# A nanobody against a polymerase beta nucleotidyltransferase domain

The target is a polymerase beta nucleotidyltransferase domain-containing protein from the Bacteroidota/Chlorobiota group.

Target sequence: MDKIINIAINQYISLIKHSHKGIEKVILFGSYAKNNERQDSDIDIALIFDKLNENDKFDMQVQLMMLASKVDTRIEPHPFSKADYNSNTPFINEIKKTGIEIIA

Starting nanobody, numbered sequentially along the chain: QWQLVESGGGLVQAGGSLRLSCTASGFTGSINAMGWYRQTAGNEREWVAFILVTGFIGYADSVEGRFTISRDNAKNTVYLQMNSLKPEDTAVYYCAAVTVDIVTFIPTRYWGQGTPVTVSS

Computed backbone of the complex, before any changes:
Amino acid sequence: MDKIINIAINQYISLIKHSHKGIEKVILFGSYAKNNERQDSDIDIALIFDKLNENDKFDMQVQLMMLASKVDTRIEPHPFSKADYNSNTPFINEIKKTGIEIIA
Amino acid sequence: QWQLVESGGGLVQAGGSLRLSCTASGFTGSINAMGWYRQTAGNEREWVAFILVTGFIGYADSVEGRFTISRDNAKNTVYLQMNSLKPEDTAVYYCAAVTVDIVTFIPTRYWGQGTPVTVSS
């Protein structure tokens, strides 16, 4: 993984952990996790929260995107609850299959 | 004082179209996102669509391909174009705005008054 991308990802994780205490997992997925990214590819990051209500996801998505814009505008956060992550939806299965958990 | 003023609701036959609008005014900070929820009797409000200040757009599965959200930044106005309407789309539609504190990043959500939409068979 590119050094510049790694720096951006780590800066973002530091920033979101300052704002949020209940993040259980951070997972890089999509093209950057599969090493088939293009210059304009999104940096897809799944954020697994210990508690996240469905009706709060809009507010959370907005906050996470605004934080991403301070670091690297290619970062696209995807907030999930633990219940979401324990589901067997195609999207979650893709994340589990191809994703790289980031330990920070 | 802040306001979210909705318009465009009404009665329409199934298969028809309506265009909702919502104009924001009086906010002391920047609005980071605007969107739409809807509510049927006896149920909680359900999310429909949103647009971020960055241009990122999301739709609920039940409306994707039929509804289109757009924004006029100069007017602080969002639009919801609702095509191919079904009786199941009957609800009170609420505009929502979200601001994010630039220091704490704590979001606050604001609601409009609601505009009724009835889709008859």

All structures, and the effect of every sequence change, are inferred from computer predictions rather than measured.

## The CDR3 loop and its base

The first mutant carries Thr104→His in the binder's CDR3, and our model estimates that it diminishes binding. A small, β-branched alcohol gives way to a larger imidazole ring. Neither version settles into a reliable position on the target, so contacts cannot explain the difference. The starting design remains the reference, the best design so far and the one from which each new mutant is made.

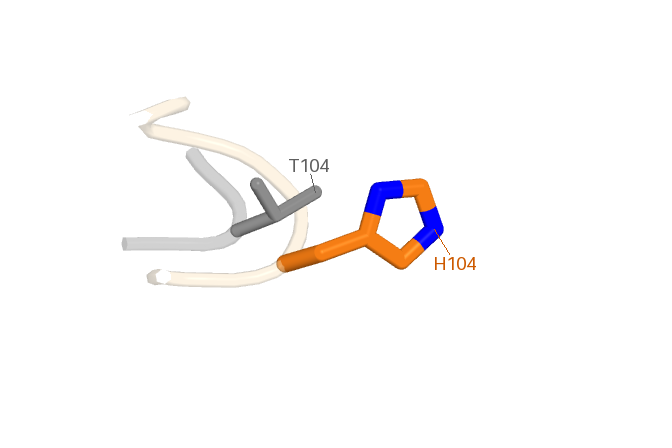
Thr104→His, with the old binder laid onto the new pose and no target residue near enough to draw; close-ups show old side chains in gray, new ones in orange and target residues in blue. In every panel, a dashed line is a polar contact in that particular model; a bond that most other predictions lack is treated as absent in the text.

If Ala96→Ser is tested, it is expected to come out behind the reference. This substitution adds a hydroxyl at the base of CDR3, where side chains are often partly buried. An unpaired polar group could be costly there, but the complex is too uncertain to show it.

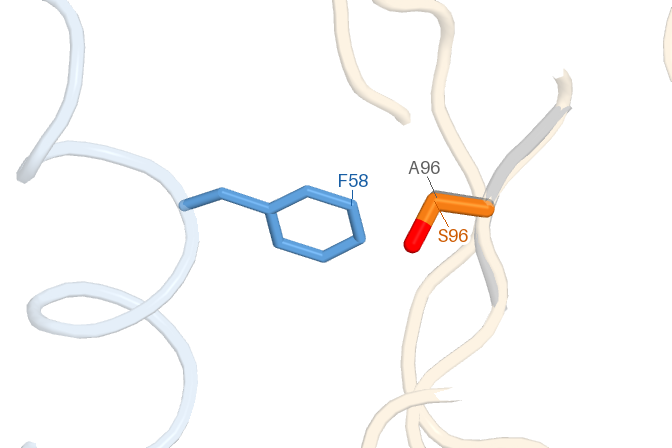
Ala96→Ser near target Phe58, with the old binder laid onto the new pose.

## Across the three binding loops

Modeling suggests that with Ser30→Asn + Phe105→Leu + Ile106→Thr the binder loses affinity. CDR1 gains an amide, while CDR3 gives up an aromatic ring at 105 and becomes more polar at 106. The loop may have less hydrophobic surface to offer, although no dependable binding geometry supports that reading.

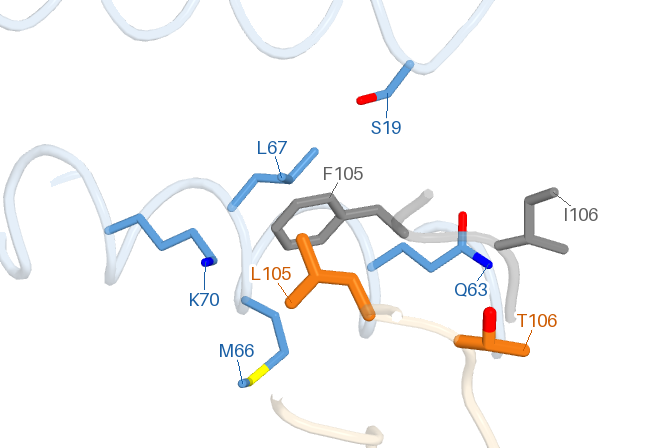
Phe105→Leu + Ile106→Thr with target Ser19, Gln63, Met66, Leu67 and Lys70.

Relative to the reference, Asn32→Ile + Phe105→Ser + Arg109→Met is predicted to disfavor complex formation. Position 32 in CDR1 turns hydrophobic, and CDR3 loses both a ring and a positive charge. The binder's placement is still unresolved, and the three effects cannot be separated.

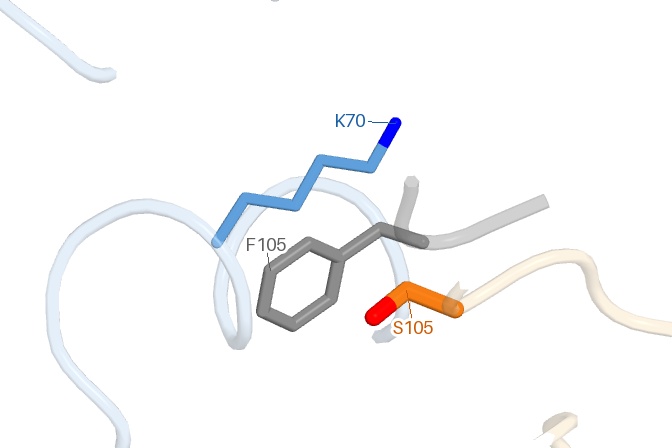
Phe105→Ser near target Lys70, with the old binder superimposed on the new pose.

In the model, the Val53→Thr + Phe105→Met + Arg109→Tyr mutant seems to bind less strongly than the reference. Threonine keeps valine's shape in CDR2 but adds polarity. In CDR3, a flexible hydrophobic chain replaces the rigid ring at 105, and a neutral aromatic replaces the charge at 109. There are no trustworthy contacts to say which matters.

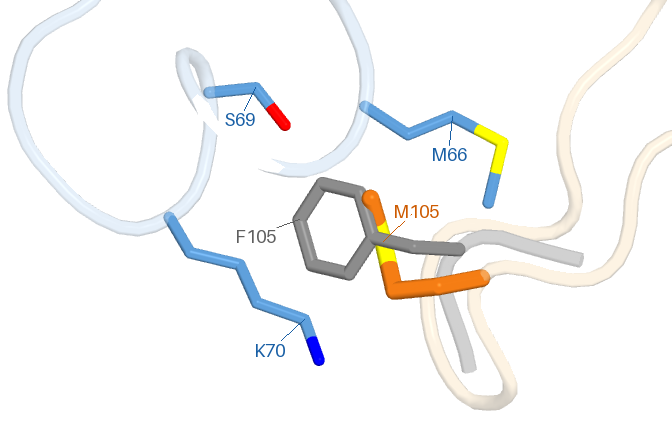
Phe105→Met with target Met66, Ser69 and Lys70, the old binder overlaid on the new pose.

Our model estimates that Asn32→Gln + Thr54→Val + Val100→Thr weakens binding. The CDR1 amide moves outward by one methylene, CDR2 trades a hydroxyl for a methyl, and CDR3 makes the opposite trade. These changes largely preserve shape, and with no settled complex the cause of the loss stays open.

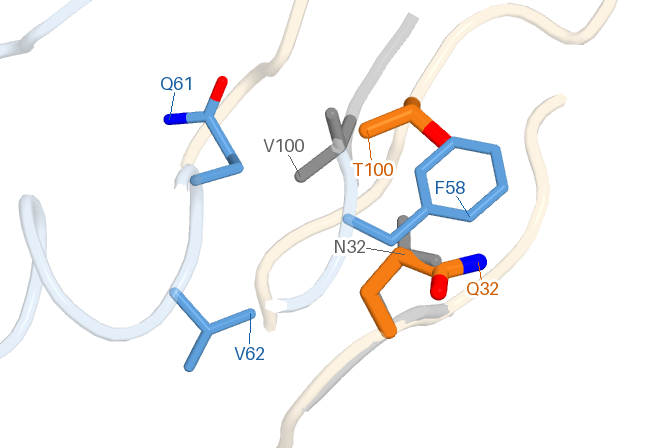
Val100→Thr + Asn32→Gln with target Phe58, Gln61 and Val62, the old binder laid onto the new pose.

Put to the test, Pro107→Arg is expected to fall behind the reference. Proline restricts the CDR3 backbone, whereas arginine frees it and adds a long, charged side chain. A looser loop could cost more to order on binding, but this is an inference from chemistry alone.

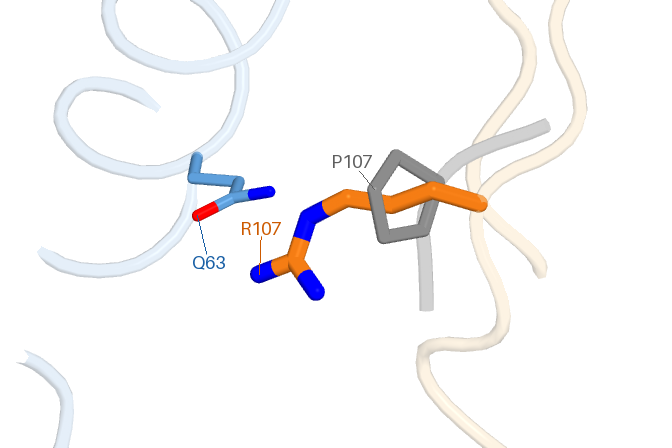
Pro107→Arg near target Gln63, with the old binder superimposed on the new pose.

Modeling suggests that Gly35→Pro + Phe105→His + Arg109→Gln costs the binder affinity. Position 35 lies where CDR1 runs into a β-strand, a setting that usually suits proline poorly because it has no backbone NH. CDR3 also receives a more polar ring and loses a charge. Any of these could contribute, and the binding mode remains undefined.

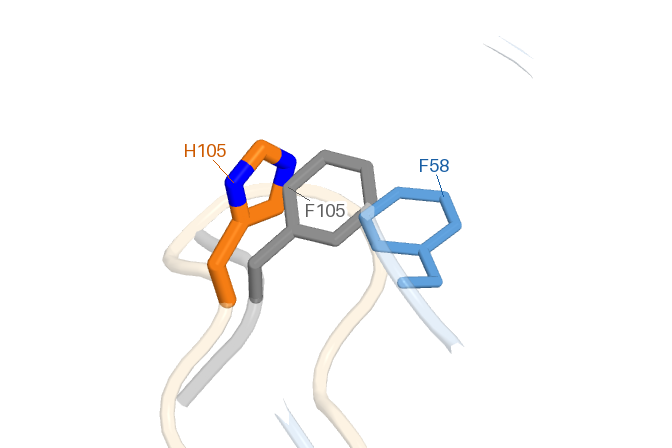
Phe105→His near target Phe58, with the old binder overlaid on the new pose.

Compared with the reference, Leu52→Phe + Val100→Ile + Ile106→Pro appears in the model to disfavor the complex. Hydrophobic side chains grow in CDR2 and CDR3, and a second proline arrives beside the binder's Pro107. Crowding or a distorted loop is conceivable, but the structure is too doubtful to decide.

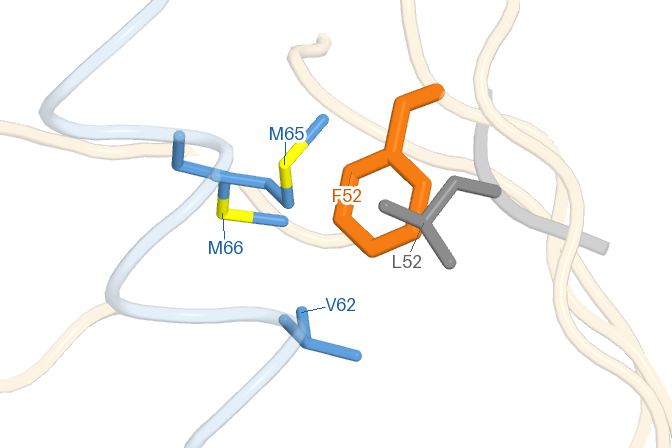
Leu52→Phe with target Val62, Met65 and Met66.

## Positions 32 and 33 in CDR1

The Asn32→Ser mutant is predicted to bind less strongly than the reference, which is still the starting design. Here position 32 changes alone. Serine remains polar but is shorter, so the reach or shape of asparagine may be useful, although no reliable contact confirms this.

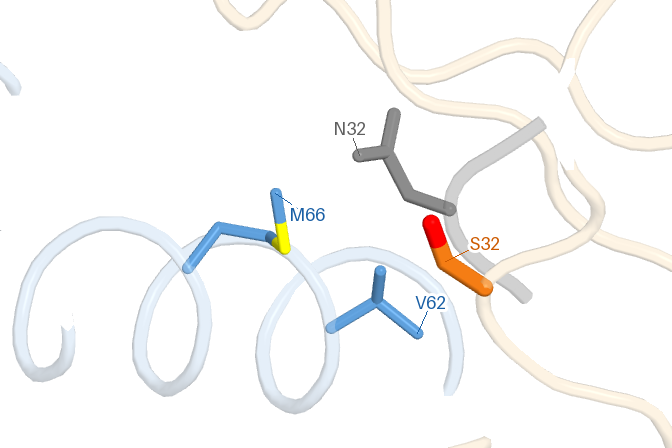
Asn32→Ser with target Val62 and Met66.

Our model estimates that Ala33→Gly boosts binding greatly. The nanobody, which had no well-defined position, now adopts one, with Gly33 just grazing Phe58 and Val62 on a target helix.

Such light contact is unlikely to supply the gain itself. More plausibly, removing the methyl group makes room for these hydrophobic target side chains and lets the surrounding binder residues close around them. Glycine's backbone freedom may also help. This mutant becomes the reference.

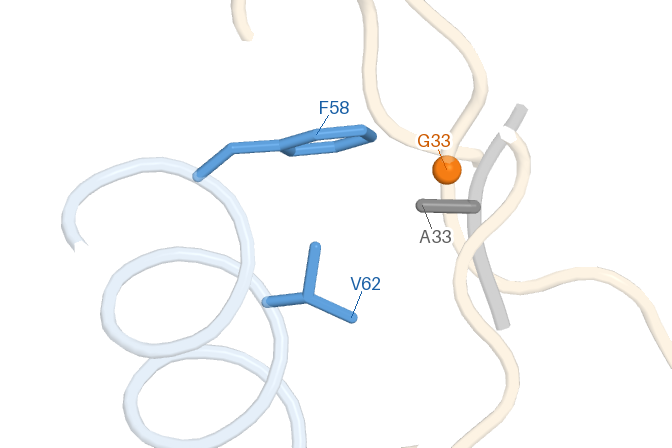
Ala33→Gly with target Phe58 and Val62.

## CDR2 and its neighboring loops

If Val53→Ile + Gly58→Asn + Phe105→Tyr is tested, it is expected to come out ahead of the reference. In CDR2, Ile53 only brushes target Met66, as valine does, and binder position 58 has no persistent target contact before or after. In CDR3, Tyr105 lies against target Met66, Leu67 and Lys70 and keeps the backbone hydrogen bond to target Gln63, just like phenylalanine.

These unchanged contacts do not explain the gain. Tyrosine may suit a partly exposed site, and replacing glycine may steady CDR2, but no single substitution can take the credit. All three join Gly33 in the new reference.

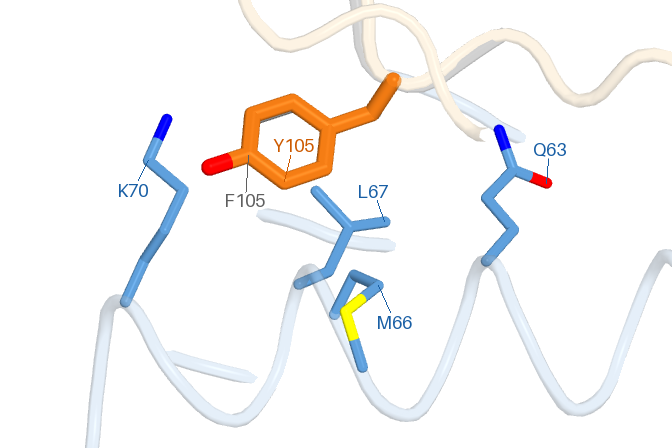
Phe105→Tyr with target Gln63, Met66, Leu67 and Lys70.

Modeling suggests that upon Asn32→Val + Phe56→Tyr + Ala96→Ile the binder loses a great deal of affinity. It no longer takes up a reliable position at all. In the reference, Asn32 rests on target Val62 and Met66, Phe56 covers target Gln61, Met65 and Glu76, and Ala96 lightly touches target Phe58.

Isoleucine at 96 could crowd the space that target Phe58 occupies. However, the branched valine at 32 or the new hydroxyl at 56 could also disturb the fit.

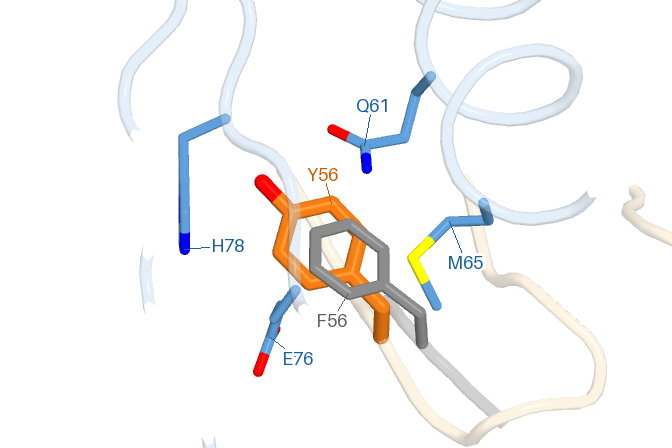
Phe56→Tyr with target Gln61, Met65, Glu76 and His78.

Relative to the reference, Asn32→Leu + Phe50→Met + Phe56→Ala is predicted to disfavor complex formation strongly. Leu32 still meets target Val62 and Met66, and Met50 in CDR2 inherits the ring's contacts with target Phe58 and Gln61. Ala56, by contrast, loses target Gln61 and Met65 and scarcely reaches Glu76.

The changes spread further. Binder Leu52 loses target Val62, while framework Trp47 gives up its hydrogen bond to target Glu54 and gains contact with target Phe58. The missing ring at 56 is the most visible loss, though this mutant does not isolate it.

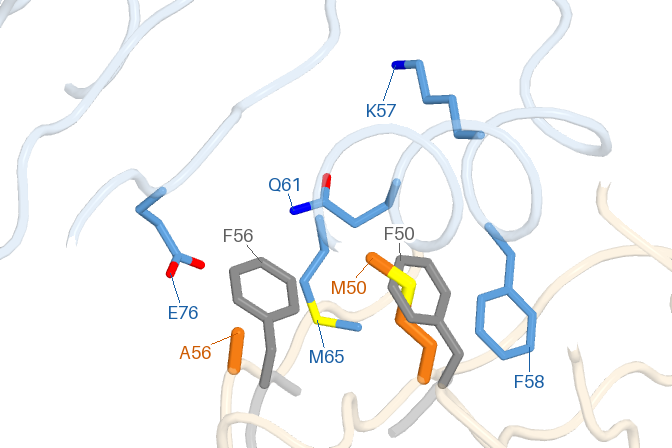
Phe50→Met + Phe56→Ala with target Lys57, Phe58, Gln61, Met65 and Glu76.

In the model, the Gly29→Ser + Asn58→Arg + Ile102→Arg mutant seems to bind about as strongly as the reference. Positions 29 in CDR1 and 102 in CDR3 make no lasting target contact in either form. The binder's Arg58 reaches farther than asparagine but only skims target Gln61 and His78. The added charges probably stay mostly in solvent, and the substitutions are not carried forward.

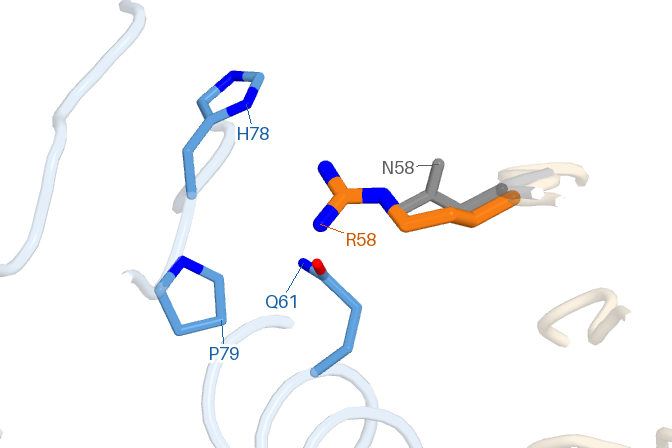
Asn58→Arg with target Gln61, His78 and Pro79.

## CDR3 against the target helix

Our model estimates that Val98→Met diminishes binding sharply. Val98 sits against target Phe58, Asp59 and Val62, and methionine touches the same residues. Elsewhere, however, binder Trp47 loses its hydrogen bond to target Glu54, and binder Arg109 no longer lies against target Asp59. The longer side chain probably fits only by shifting the binder. A residue can therefore keep all its own partners and still disturb the interface.

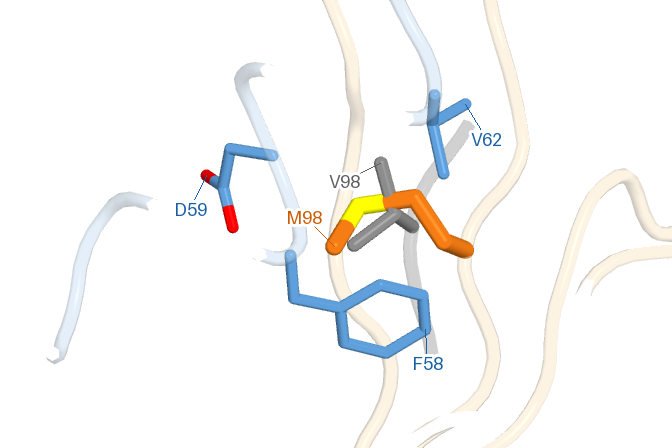
Val98→Met with target Phe58, Asp59 and Val62.

If tested, Val100→Tyr is expected to trail the reference. Valine contacts target Val62 and Met66, a hydrophobic pair one helical turn apart. Tyrosine keeps Met66 but exchanges Val62 for the polar Gln63. Binder Tyr105 also loses target Met66, and the bond from binder Trp47 to target Glu54 disappears. The ring appears too large for this site.

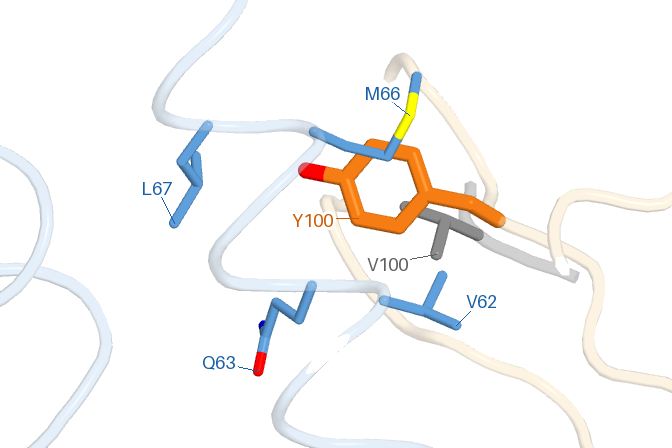
Val100→Tyr with target Val62, Gln63, Met66 and Leu67.

Modeling suggests that with Val98→Met + Tyr105→His + Pro107→Lys affinity drops steeply. The well-defined complex is lost. Histidine offers less hydrophobic surface than the tyrosine that covers target Met66, Leu67 and Lys70, and lysine removes the rigid proline resting on target Asp59. Since Met98 alone is already very damaging, we cannot tell how much the other two add.

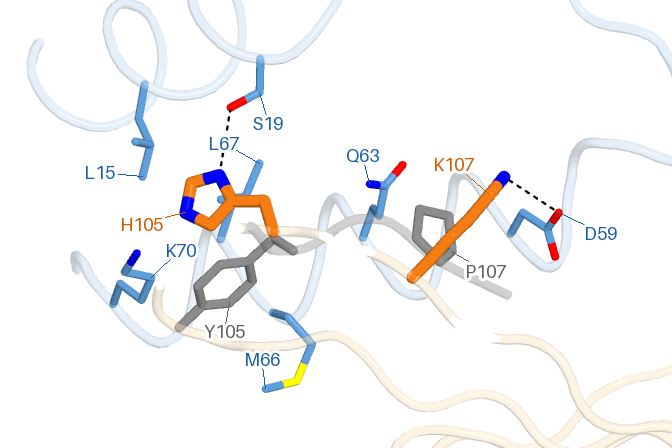
Tyr105→His + Pro107→Lys with target residues including Asp59, Gln63, Met66, Leu67 and Lys70.

The Val98→Asn mutant is computed to bind less strongly than the reference. Asparagine keeps contact with target Phe58 and Val62 and forms a hydrogen bond to target Asp59. Yet binder Trp47 loses its bond to target Glu54, and binder Phe56 and Arg109 lose their packing against target Met65 and Asp59, respectively. The new bond apparently does not repay these losses and the cost of placing an amide beside hydrophobic residues. The penalty is smaller than with methionine, perhaps because asparagine is closer to valine in size.

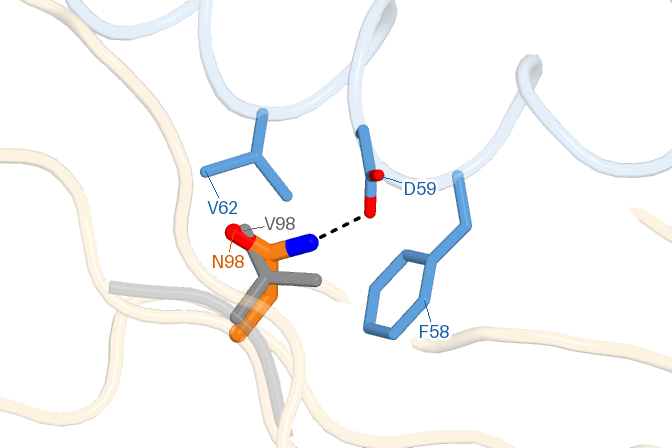
Val98→Asn with target Phe58, Asp59 and Val62.

## The interface as a whole

The best design overall carries Ala33→Gly + Val53→Ile + Gly58→Asn + Phe105→Tyr. It is predicted to bind far better than the starting nanobody, with moderate confidence in the modeled interface.

Final sequence: QWQLVESGGGLVQAGGSLRLSCTASGFTGSINGMGWYRQTAGNEREWVAFILITGFINYADSVEGRFTISRDNAKNTVYLQMNSLKPEDTAVYYCAAVTVDIVTYIPTRYWGQGTPVTVSS

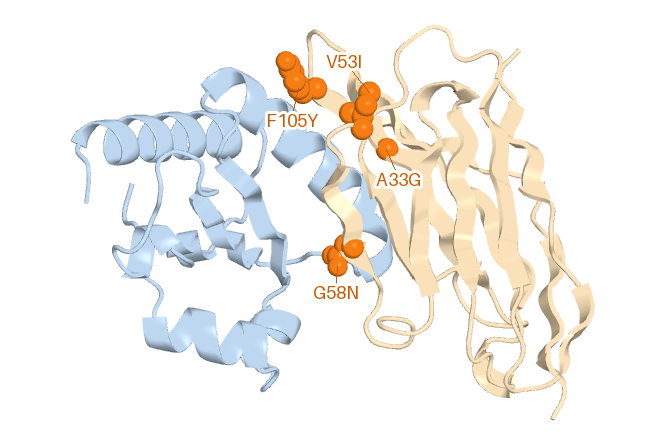
The final complex, with the target in pale blue, the binder in pale orange and the side chains that differ from the start as orange spheres.

The predictions favor a binder that fits closely around the hydrophobic helix face formed by target Phe58, Val62, Met65 and Met66. At the center they favor small binder residues: glycine at 33 and compact, hydrophobic valines at 98 and 100. Single substitutions support each of these, as well as asparagine over serine at 32 and proline over arginine at 107.

Larger binder side chains surround this center. Phe50 and Leu52 meet target Phe58 and Gln61, Phe56 spans target Gln61, Met65 and Glu76, and Tyr105 covers target Met66, Leu67 and Lys70. Keeping leucine at 52 and aromatic rings at the other three appears preferable, although these positions change only in combination with others.

Polar contacts hold one end of the helix. The binder's framework residues Tyr37, Arg45 and Trp47 form hydrogen bonds with target Asn55, as does CDR3 Arg109, which also makes a salt bridge with target Asp59. Trp47 additionally bonds to target Glu54, a link missing from every poorer mutant that still has a defined position.

The predictions argue against added bulk at binder positions 33, 98 and 100, against a polar amide at 98 and, less certainly, against removing the ring at 56. They leave more freedom at the peripheral positions 29, 58 and 102, where polar or charged side chains appear to be tolerated.